Researcher: The target is an SMI1/KNR4 family protein from Paenibacillus.

Target sequence: MSIGSICGSLKDRLCENSTLKVQHAGGELYMTYFSWRQPANKDKINTLQENSGWRLPRDFIEFLLVSDGASLFCNKMDESRVELYSVNEINEYYEDYAKGDGYLRTYPPEWVMIGEYSGYGEYFFIDSKKVKDGENRCMINVSVGNIISMEIDFTTWLDRLIVAQGERFWLWNESKHIDI

Starting minibinder sequence: MREEAKRIFNSMSQEDKELFIWLSDRKLKKLTKKIGIENPTPENMQEVIDEFPITVYRILKSFQEYKRRKGQ

Backbone model:
Amino acid sequence: MSIGSICGSLKDRLCENSTLKVQHAGGELYMTYFSWRQPANKDKINTLQENSGWRLPRDFIEFLLVSDGASLFCNKMDESRVELYSVNEINEYYEDYAKGDGYLRTYPPEWVMIGEYSGYGEYFFIDSKKVKDGENRCMINVSVGNIISMEIDFTTWLDRLIVAQGERFWLWNESKHIDI
Amino acid sequence: MREEAKRIFNSMSQEDKELFIWLSDRKLKKLTKKIGIENPTPENMQEVIDEFPITVYRILKSFQEYKRRKGQ
């Protein structure tokens, strides 16, 4: 299943104001909101990869060419939303945290911060070293001091997030914790 | 949730408050910017909790889990 078809199918489910009712784990319904952006500039994606030395997987690049970042499953009642970063926001993380020398760098310099689950204090990373080695199952979730290698690619992560209606499915089973 | 977040944070040692802020730096910095505070500090966290009680509560719970895993 392609990124374009996943995004298209999701958008078809949204009401005119980009909303979707989702069911909480306890059966309660609540409204979520979605925000899409214009496609990223391909030259900016290439420049990011050249300047940083990072390699983004093809499926995440396809997402950026559909929408240069997005807000998904925004729940105003509980401060939560999944934020996928624009090329500019990914570059800001590189310049401010990953490029610099060590004392502010919490995570490996090969990890590309591509988003967050605001309201839960979680980040999503792509392990660029895996991508360079031909391994696209490169998604990582990080909370305060807790790191989970999801062992899935971006497409699978996005599809599962949508099926789970924004629930944090990476926590449902025992996960591979990484110590750094 | 506001009161519980304050209780958790206030019960922490100064050392743990500083570690929590360090580990949460970017997450908390985004919140403080929304209310006109340049950087989070142990002293201004009550104001951050007042404005974002659910988010800070969740981050604090993640910190508690981190401390439990590390045996502290």
């Amino acid at each position: 299943m392609s990124i374009g078809s996943i995004c298209g199918s999701l958008k078809d489910r949204l009401c005119e104001n980009s909303t979707l009712k989702v069911q909480h784990a306890g059966g309660e319904l609540y409204m979520t909101y979605f925000s899409w952006r214009q496609p990223a500039n391909k030259d900016k994606i290439n420049t990011l990869q050249e300047n940083s030395g990072w390699r983004l997987p093809r499926d995440f690049i396809e997402f950026l060419l559909v929408s240069d970042g997005a807000s998904l499953f925004c729940n105003k009642m509980d401060e939560s939303r999944v934020e996928l970063y624009s090329v500019n926001e990914i570059n800001e993380y590189y310049e401010d945290y990953a490029k610099g020398d060590g004392y502010l760098r919490t995570y490996p310099p090969e990890w590309v911060m591509i988003g967050e689950y605001s309201g839960y204090g979680e980040y999503f990373f792509i392990d660029s070293k895996k991508v360079k080695d031909g391994e696209n199952r490169c998604m990582i979730n990080v909370s305060v001091g807790n790191i989970i290698s999801m062992e899935i690619d971006f497409t699978t992560w996005l599809d599962r997030l949508i099926v789970a209606q924004g629930e944090r499915f990476w926590l449902w089973n025992e996960s591979k914790h990484i110590d750094i | 949730m506001r009161e519980e977040a304050k209780r958790i944070f206030n019960s922490m040692s100064q050392e743990d408050k500083e570690l929590f802020i360090w580990l949460s730096d970017r997450k908390l910095k985004k919140l403080t910017k929304k209310i006109g505070i340049e950087n989070p500090t142990p002293e201004n966290m009550q104001e951050v909790i007042d404005e974002f009680p659910i988010t800070v509560y969740r981050i604090l719970k993640s910190f508690q889990e981190y401390k439990r895993r590390k045996g502290q």

Modeller: All structures and binding effects here are computational predictions, with no experimental measurements behind them.

Researcher: What does Tyr66Arg do in the binder's fourth helix?

Modeller: It underperforms the parent sequence in silico. Both side chains rest against target Gly145, and binder Phe20 gains a contact with target Val144. A flat ring may cover the exposed glycine backbone better than a flexible, charged chain.

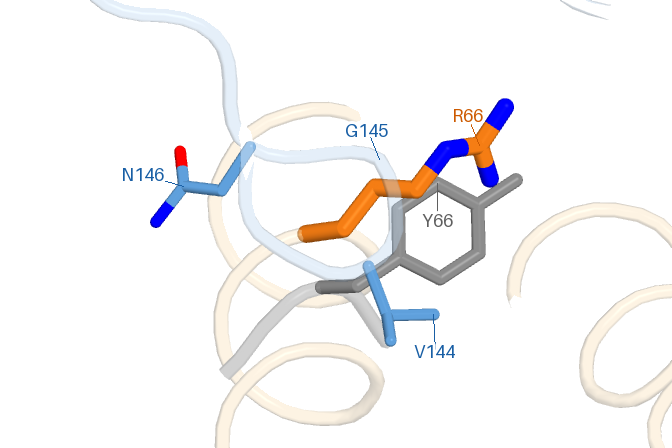
Tyr66Arg beside target Val144, Gly145 and Asn146, with the old side chain gray, the new one orange and target residues blue. Here and below, any dashes link polar atoms that lie close in one sampled model; a bond that most other predictions lack is treated as absent in the text.

Researcher: And Arg58Leu, in the same helix?

Modeller: This variant underperforms badly in silico. Arg58 forms a salt bridge with target Asp78, hydrogen-bonds to the backbone of Asp78 and Gly119, and packs against Gly119 and Tyr120. Leucine can make none of those polar bonds, which may explain why no reliable binding pose emerges.

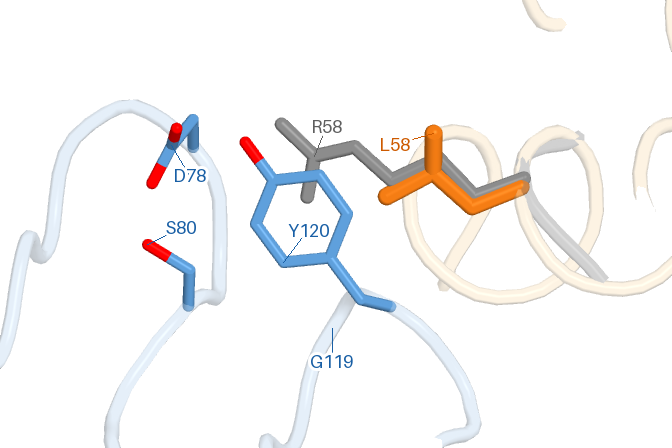
Arg58Leu, overlaid on the parent's pose, near target Asp78, Gly119 and Tyr120.

Researcher: What about Arg58Gln?

Modeller: It underperforms in silico. Glutamine still lies against target Gly119 and Tyr120, but the salt bridge and backbone hydrogen bonds disappear, as does binder Lys30's bond to target Tyr85. Polarity without arginine's charge and reach seems insufficient.

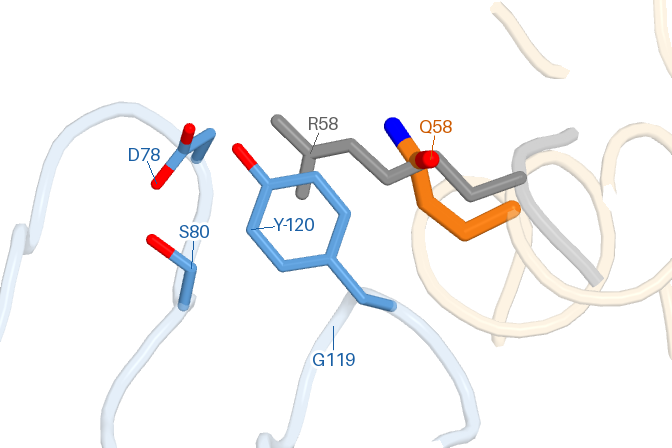
Arg58Gln near target Asp78, Gly119 and Tyr120.

Researcher: How does Glu65Ala fare, further along that helix?

Modeller: In silico, it underperforms the parent sequence. Neither residue touches the target consistently, so the contacts leave this unexplained.

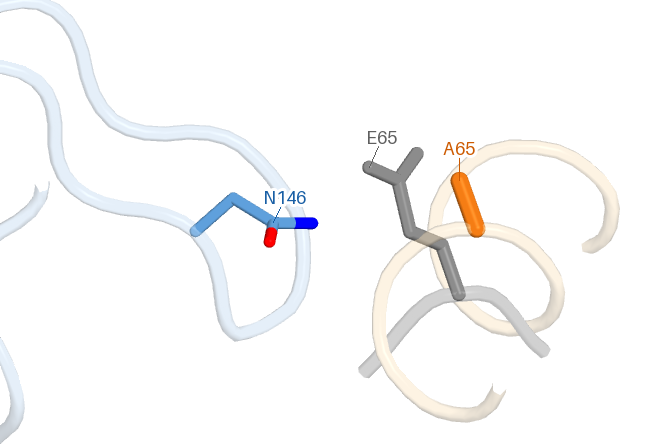
Glu65Ala near target Asn146.

Researcher: What happens with Arg26Gln, in the binder's second helix?

Modeller: It underperforms by a wide margin in silico. Arg26 lies against target Tyr97, Met113 and Tyr123, whereas the variant has no dependable pose. The shorter glutamine may cover too little of this largely aromatic patch.

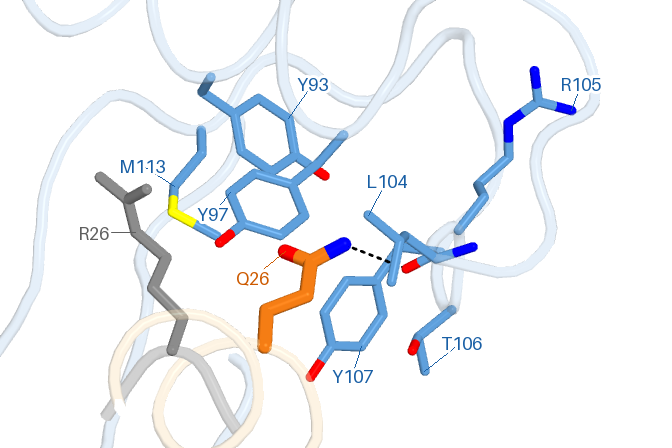
Arg26Gln near target Tyr93, Tyr97 and Met113.

Researcher: And Arg58Lys together with Ser62Leu?

Modeller: The pair underperforms severely in silico, leaving the binding pose uncertain. Lysine retains the charge but lacks arginine's branched array of hydrogen-bond donors. Leucine adds bulk where Ser62 fits against target Val144 and makes a backbone hydrogen bond with Asn146. Either mutation could be responsible.

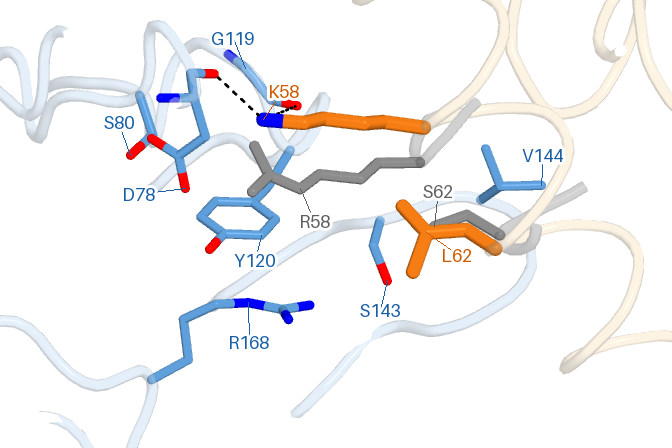
Arg58Lys and Ser62Leu near target Asp78, Gly119, Tyr120 and Val144.

Researcher: What does Trp22Tyr do in the second helix?

Modeller: It greatly outperforms the parent sequence in silico and takes its place. Trp22 has no stable target contact, but Tyr22 packs against target Tyr103, joined by binder Leu23 and Asp25. Binder Arg26 trades its contacts with target Tyr97 and Met113 for a salt bridge to Asp96. The smaller ring may let this stretch of helix settle against the target.

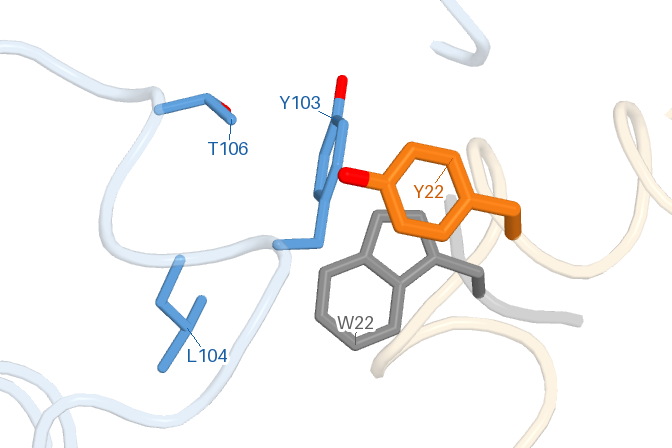
Trp22Tyr near target Tyr103, Leu104 and Thr106.

Researcher: How about Arg58Met with Arg69Tyr, both in the fourth helix?

Modeller: This variant underperforms heavily in silico and yields no trustworthy pose. Methionine cannot reproduce Arg58's salt bridge to target Asp78, and tyrosine replaces an arginine that hydrogen-bonds to target Asn146 and touches His177. The result fits the earlier losses at position 58, though the two effects cannot be separated.

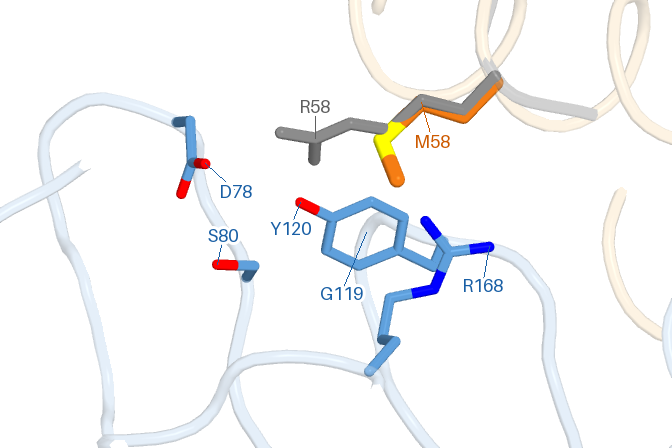
Arg58Met, overlaid on the parent's pose, near target Asp78, Gly119 and Tyr120.

Researcher: What about Tyr22Phe?

Modeller: It underperforms in silico. Binder residues 22, 23 and 25 all lose target Tyr103, and binder Arg26 loses its salt bridge to Asp96. The hydroxyl therefore seems to matter, although no hydrogen bond from it appears to explain why.

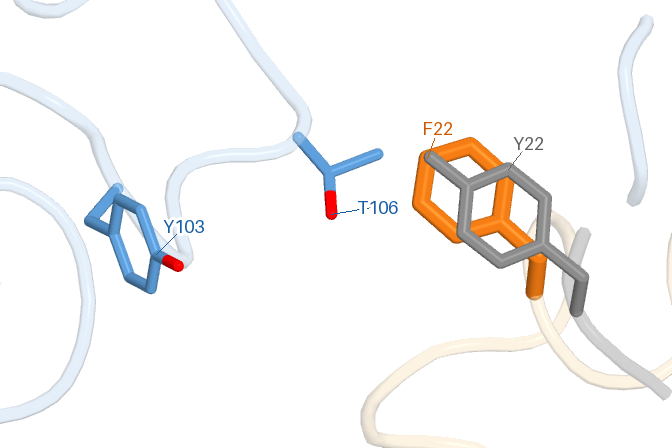
Tyr22Phe near target Tyr103 and Thr106.

Researcher: And Ser24Met with Lys30Arg, in the second helix?

Modeller: Together they underperform markedly in silico. Met24 packs against target Gly121 and Val144, where serine only grazes Val144. Arg30 keeps lysine's salt bridge to target Glu116 and adds Glu83 and Glu89. However, binder Leu23 and Asp25 leave target Tyr103, and the Arg26 bridge to Asp96 breaks. One or both larger side chains may shift the helix, costing more than they add.

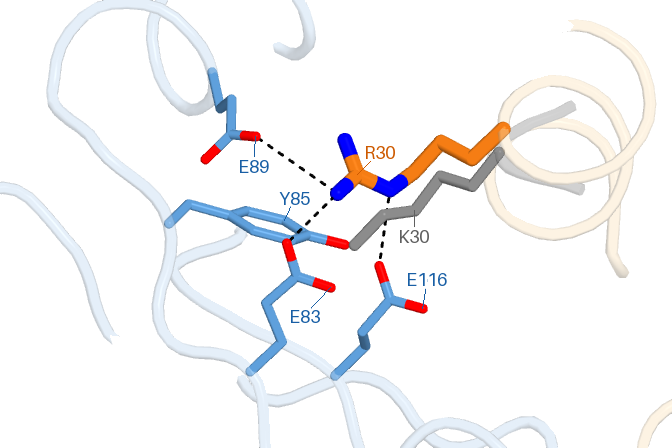
Lys30Arg near target Glu83, Glu89 and Glu116, with the parent overlaid on the variant's pose.

Researcher: What comes of Leu23Met with Arg26Tyr, in that same helix?

Modeller: This variant outperforms by a large margin in silico and becomes the parent sequence. Met23 keeps leucine's contacts with target Tyr103 and Val144. Tyr26 swaps the Asp96 salt bridge for a hydrogen bond, retains target Leu104 and Tyr123, and adds Tyr93 and Met113. Binder Asp25 also gains a hydrogen bond to the backbone of target Tyr103. A ring with a polar tip plausibly suits this hydrophobic patch edged by an acid, but neither mutation is assessed alone.

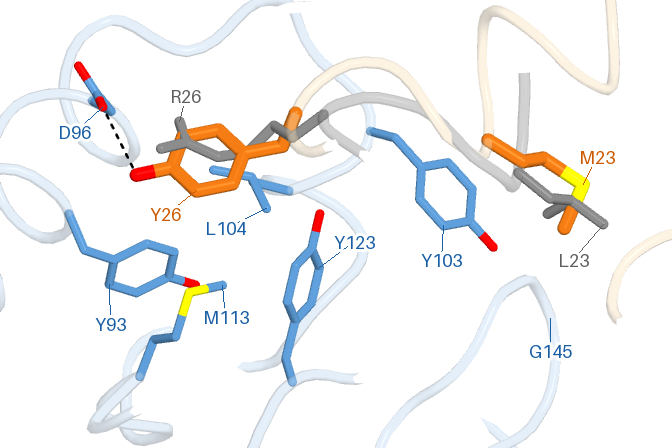
Arg26Tyr and Leu23Met among target Tyr93, Asp96, Tyr103, Leu104, Met113 and Tyr123.

Researcher: How do Tyr26Met and Tyr66Asn fare together?

Modeller: They substantially underperform the parent sequence in silico. Met26 still reaches target Tyr93, Met113 and Tyr123 but loses Asp96 and Leu104, while binder Tyr22 and Met23 come off Tyr103. Asn66 stays against target Gly145 with a smaller side chain. Losing either ring could contribute.

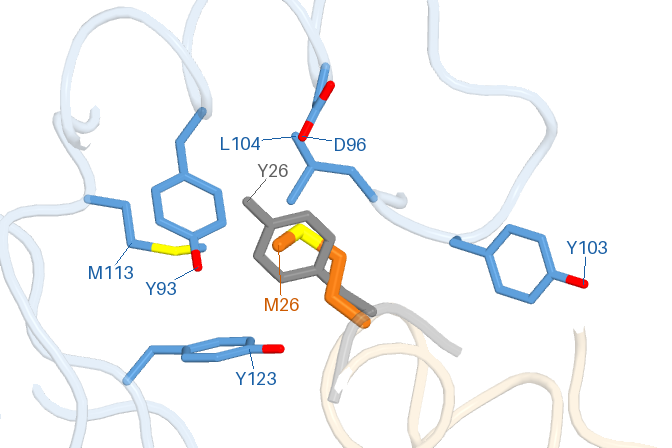
Tyr26Met near target Tyr93, Asp96, Leu104, Met113 and Tyr123.

Researcher: And Tyr22Gly with Phe63Trp?

Modeller: In silico, the combination underperforms sharply. Glycine has no side chain to lay against target Tyr103, and binder Met23 and Asp25 lose that residue too. Glycine also tends to destabilize helices. Trp63, in the fourth helix, keeps phenylalanine's contact with target Val144, so position 22 is the likelier cause, though unproven.

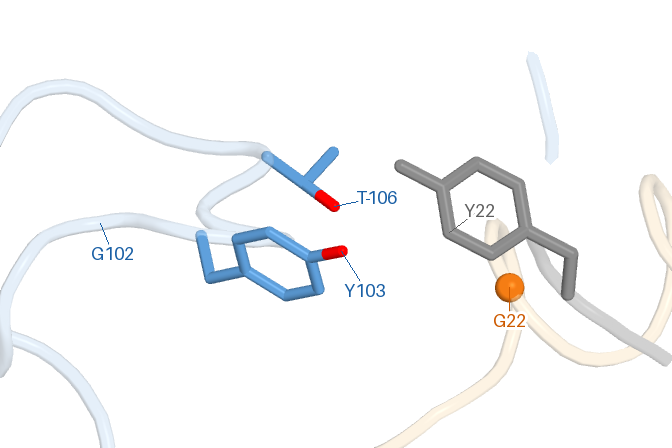
Tyr22Gly near target Gly102, Tyr103 and Thr106.

Researcher: What does Ile59Asn do in the fourth helix?

Modeller: It underperforms considerably in silico. Ile59 sits against target Gly121, whereas asparagine touches Val144 instead. Binder Ser62 gains a hydrogen bond to Val144's backbone, but binder Ile54 and Thr55 lose their backbone bonds with target Glu79. A hydrophobic side chain here may keep the helix seated.

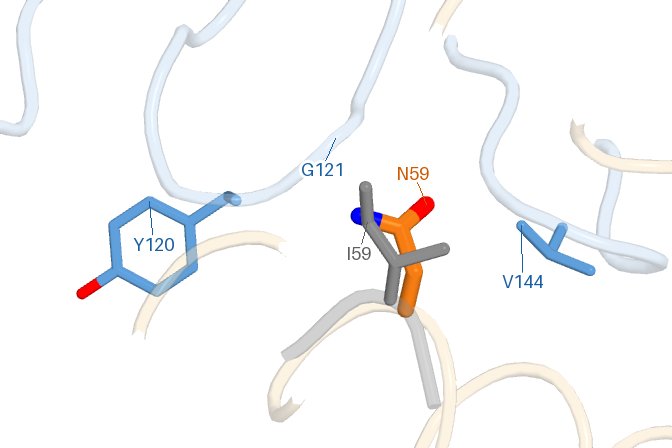
Ile59Asn near target Tyr120, Gly121 and Val144.

Researcher: What about Thr55His with Arg69Glu, near opposite ends of that helix?

Modeller: The variant underperforms strongly in silico. Thr55 hydrogen-bonds to target Glu79 through both backbone and side chain, while histidine makes only a bond to Glu79's backbone, though it still touches Gly119. Glu69 reverses the charge and loses target Asn146 and His177. Both ends of the helix appear to loosen, so neither mutation can be singled out.

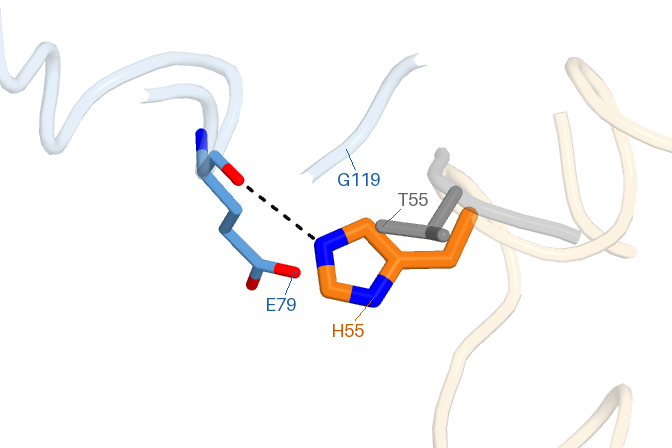
Thr55His near target Glu79 and Gly119.

Researcher: And Met23Tyr, in the second helix?

Modeller: It underperforms the parent sequence in silico. Methionine spans target Tyr103 and Val144, but tyrosine reaches only Tyr103, and binder Asp25 loses its packing and hydrogen bond there. A rigid ring may fit this gap less well than an aliphatic chain.

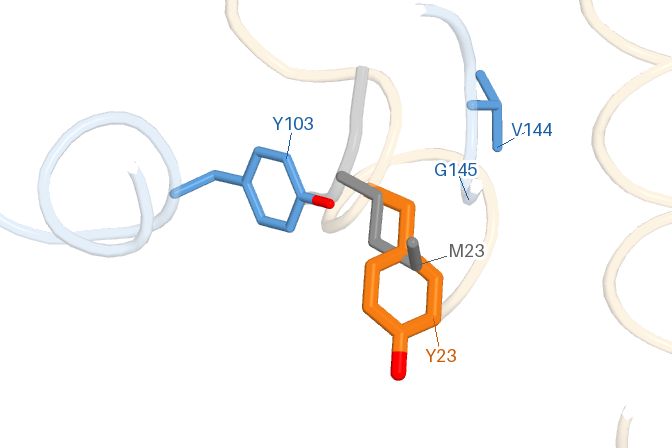
Met23Tyr near target Tyr103, Val144 and Gly145.

Researcher: Which design comes out best overall?

Modeller: The one carrying Trp22Tyr, Leu23Met and Arg26Tyr. It far outperforms the starting design in silico, with a confidently predicted interface.

Its sequence is: MREEAKRIFNSMSQEDKELFIYMSDYKLKKLTKKIGIENPTPENMQEVIDEFPITVYRILKSFQEYKRRKGQ

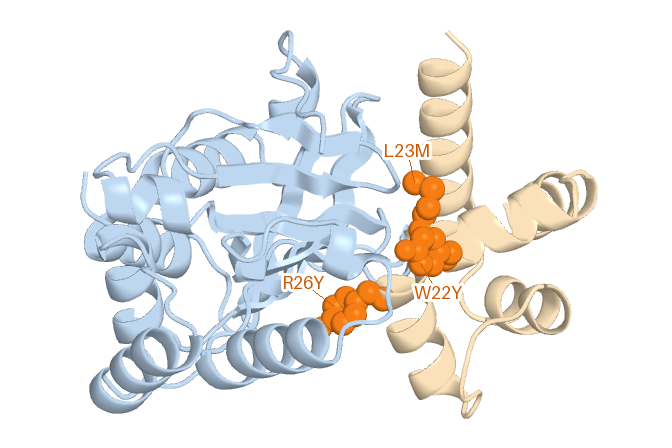
The final complex, with the target pale blue, the binder pale orange and the mutated side chains as orange spheres.

Researcher: What does this target want from a binder?

Modeller: On the binder's second helix, the predictions favor tyrosine at 22 against target Tyr103, and an aliphatic chain such as methionine at 23, spanning Tyr103 and Val144. At 26 they favor tyrosine, covering target Tyr93, Leu104, Met113 and Tyr123 while hydrogen-bonding to Asp96. Binder Lys27 and Lys30 supply positive charge beside target Glu116.

On the fourth helix, they favor arginine at 58 for target Asp78 and the nearby backbone, hydrophobic isoleucine at 59 against Gly121, and tyrosine at 66 over Gly145. Binder Thr55, bonded to target Glu79, and Arg69, bonded to Asn146, look worth keeping, though that evidence comes from paired mutations.

The predictions argue against replacing Arg58, removing Tyr22's hydroxyl, or placing glutamine at 26, asparagine at 59, tyrosine at 23 or alanine at 65. They also caution against adding contacts at the expense of those with target Tyr103 and Asp96.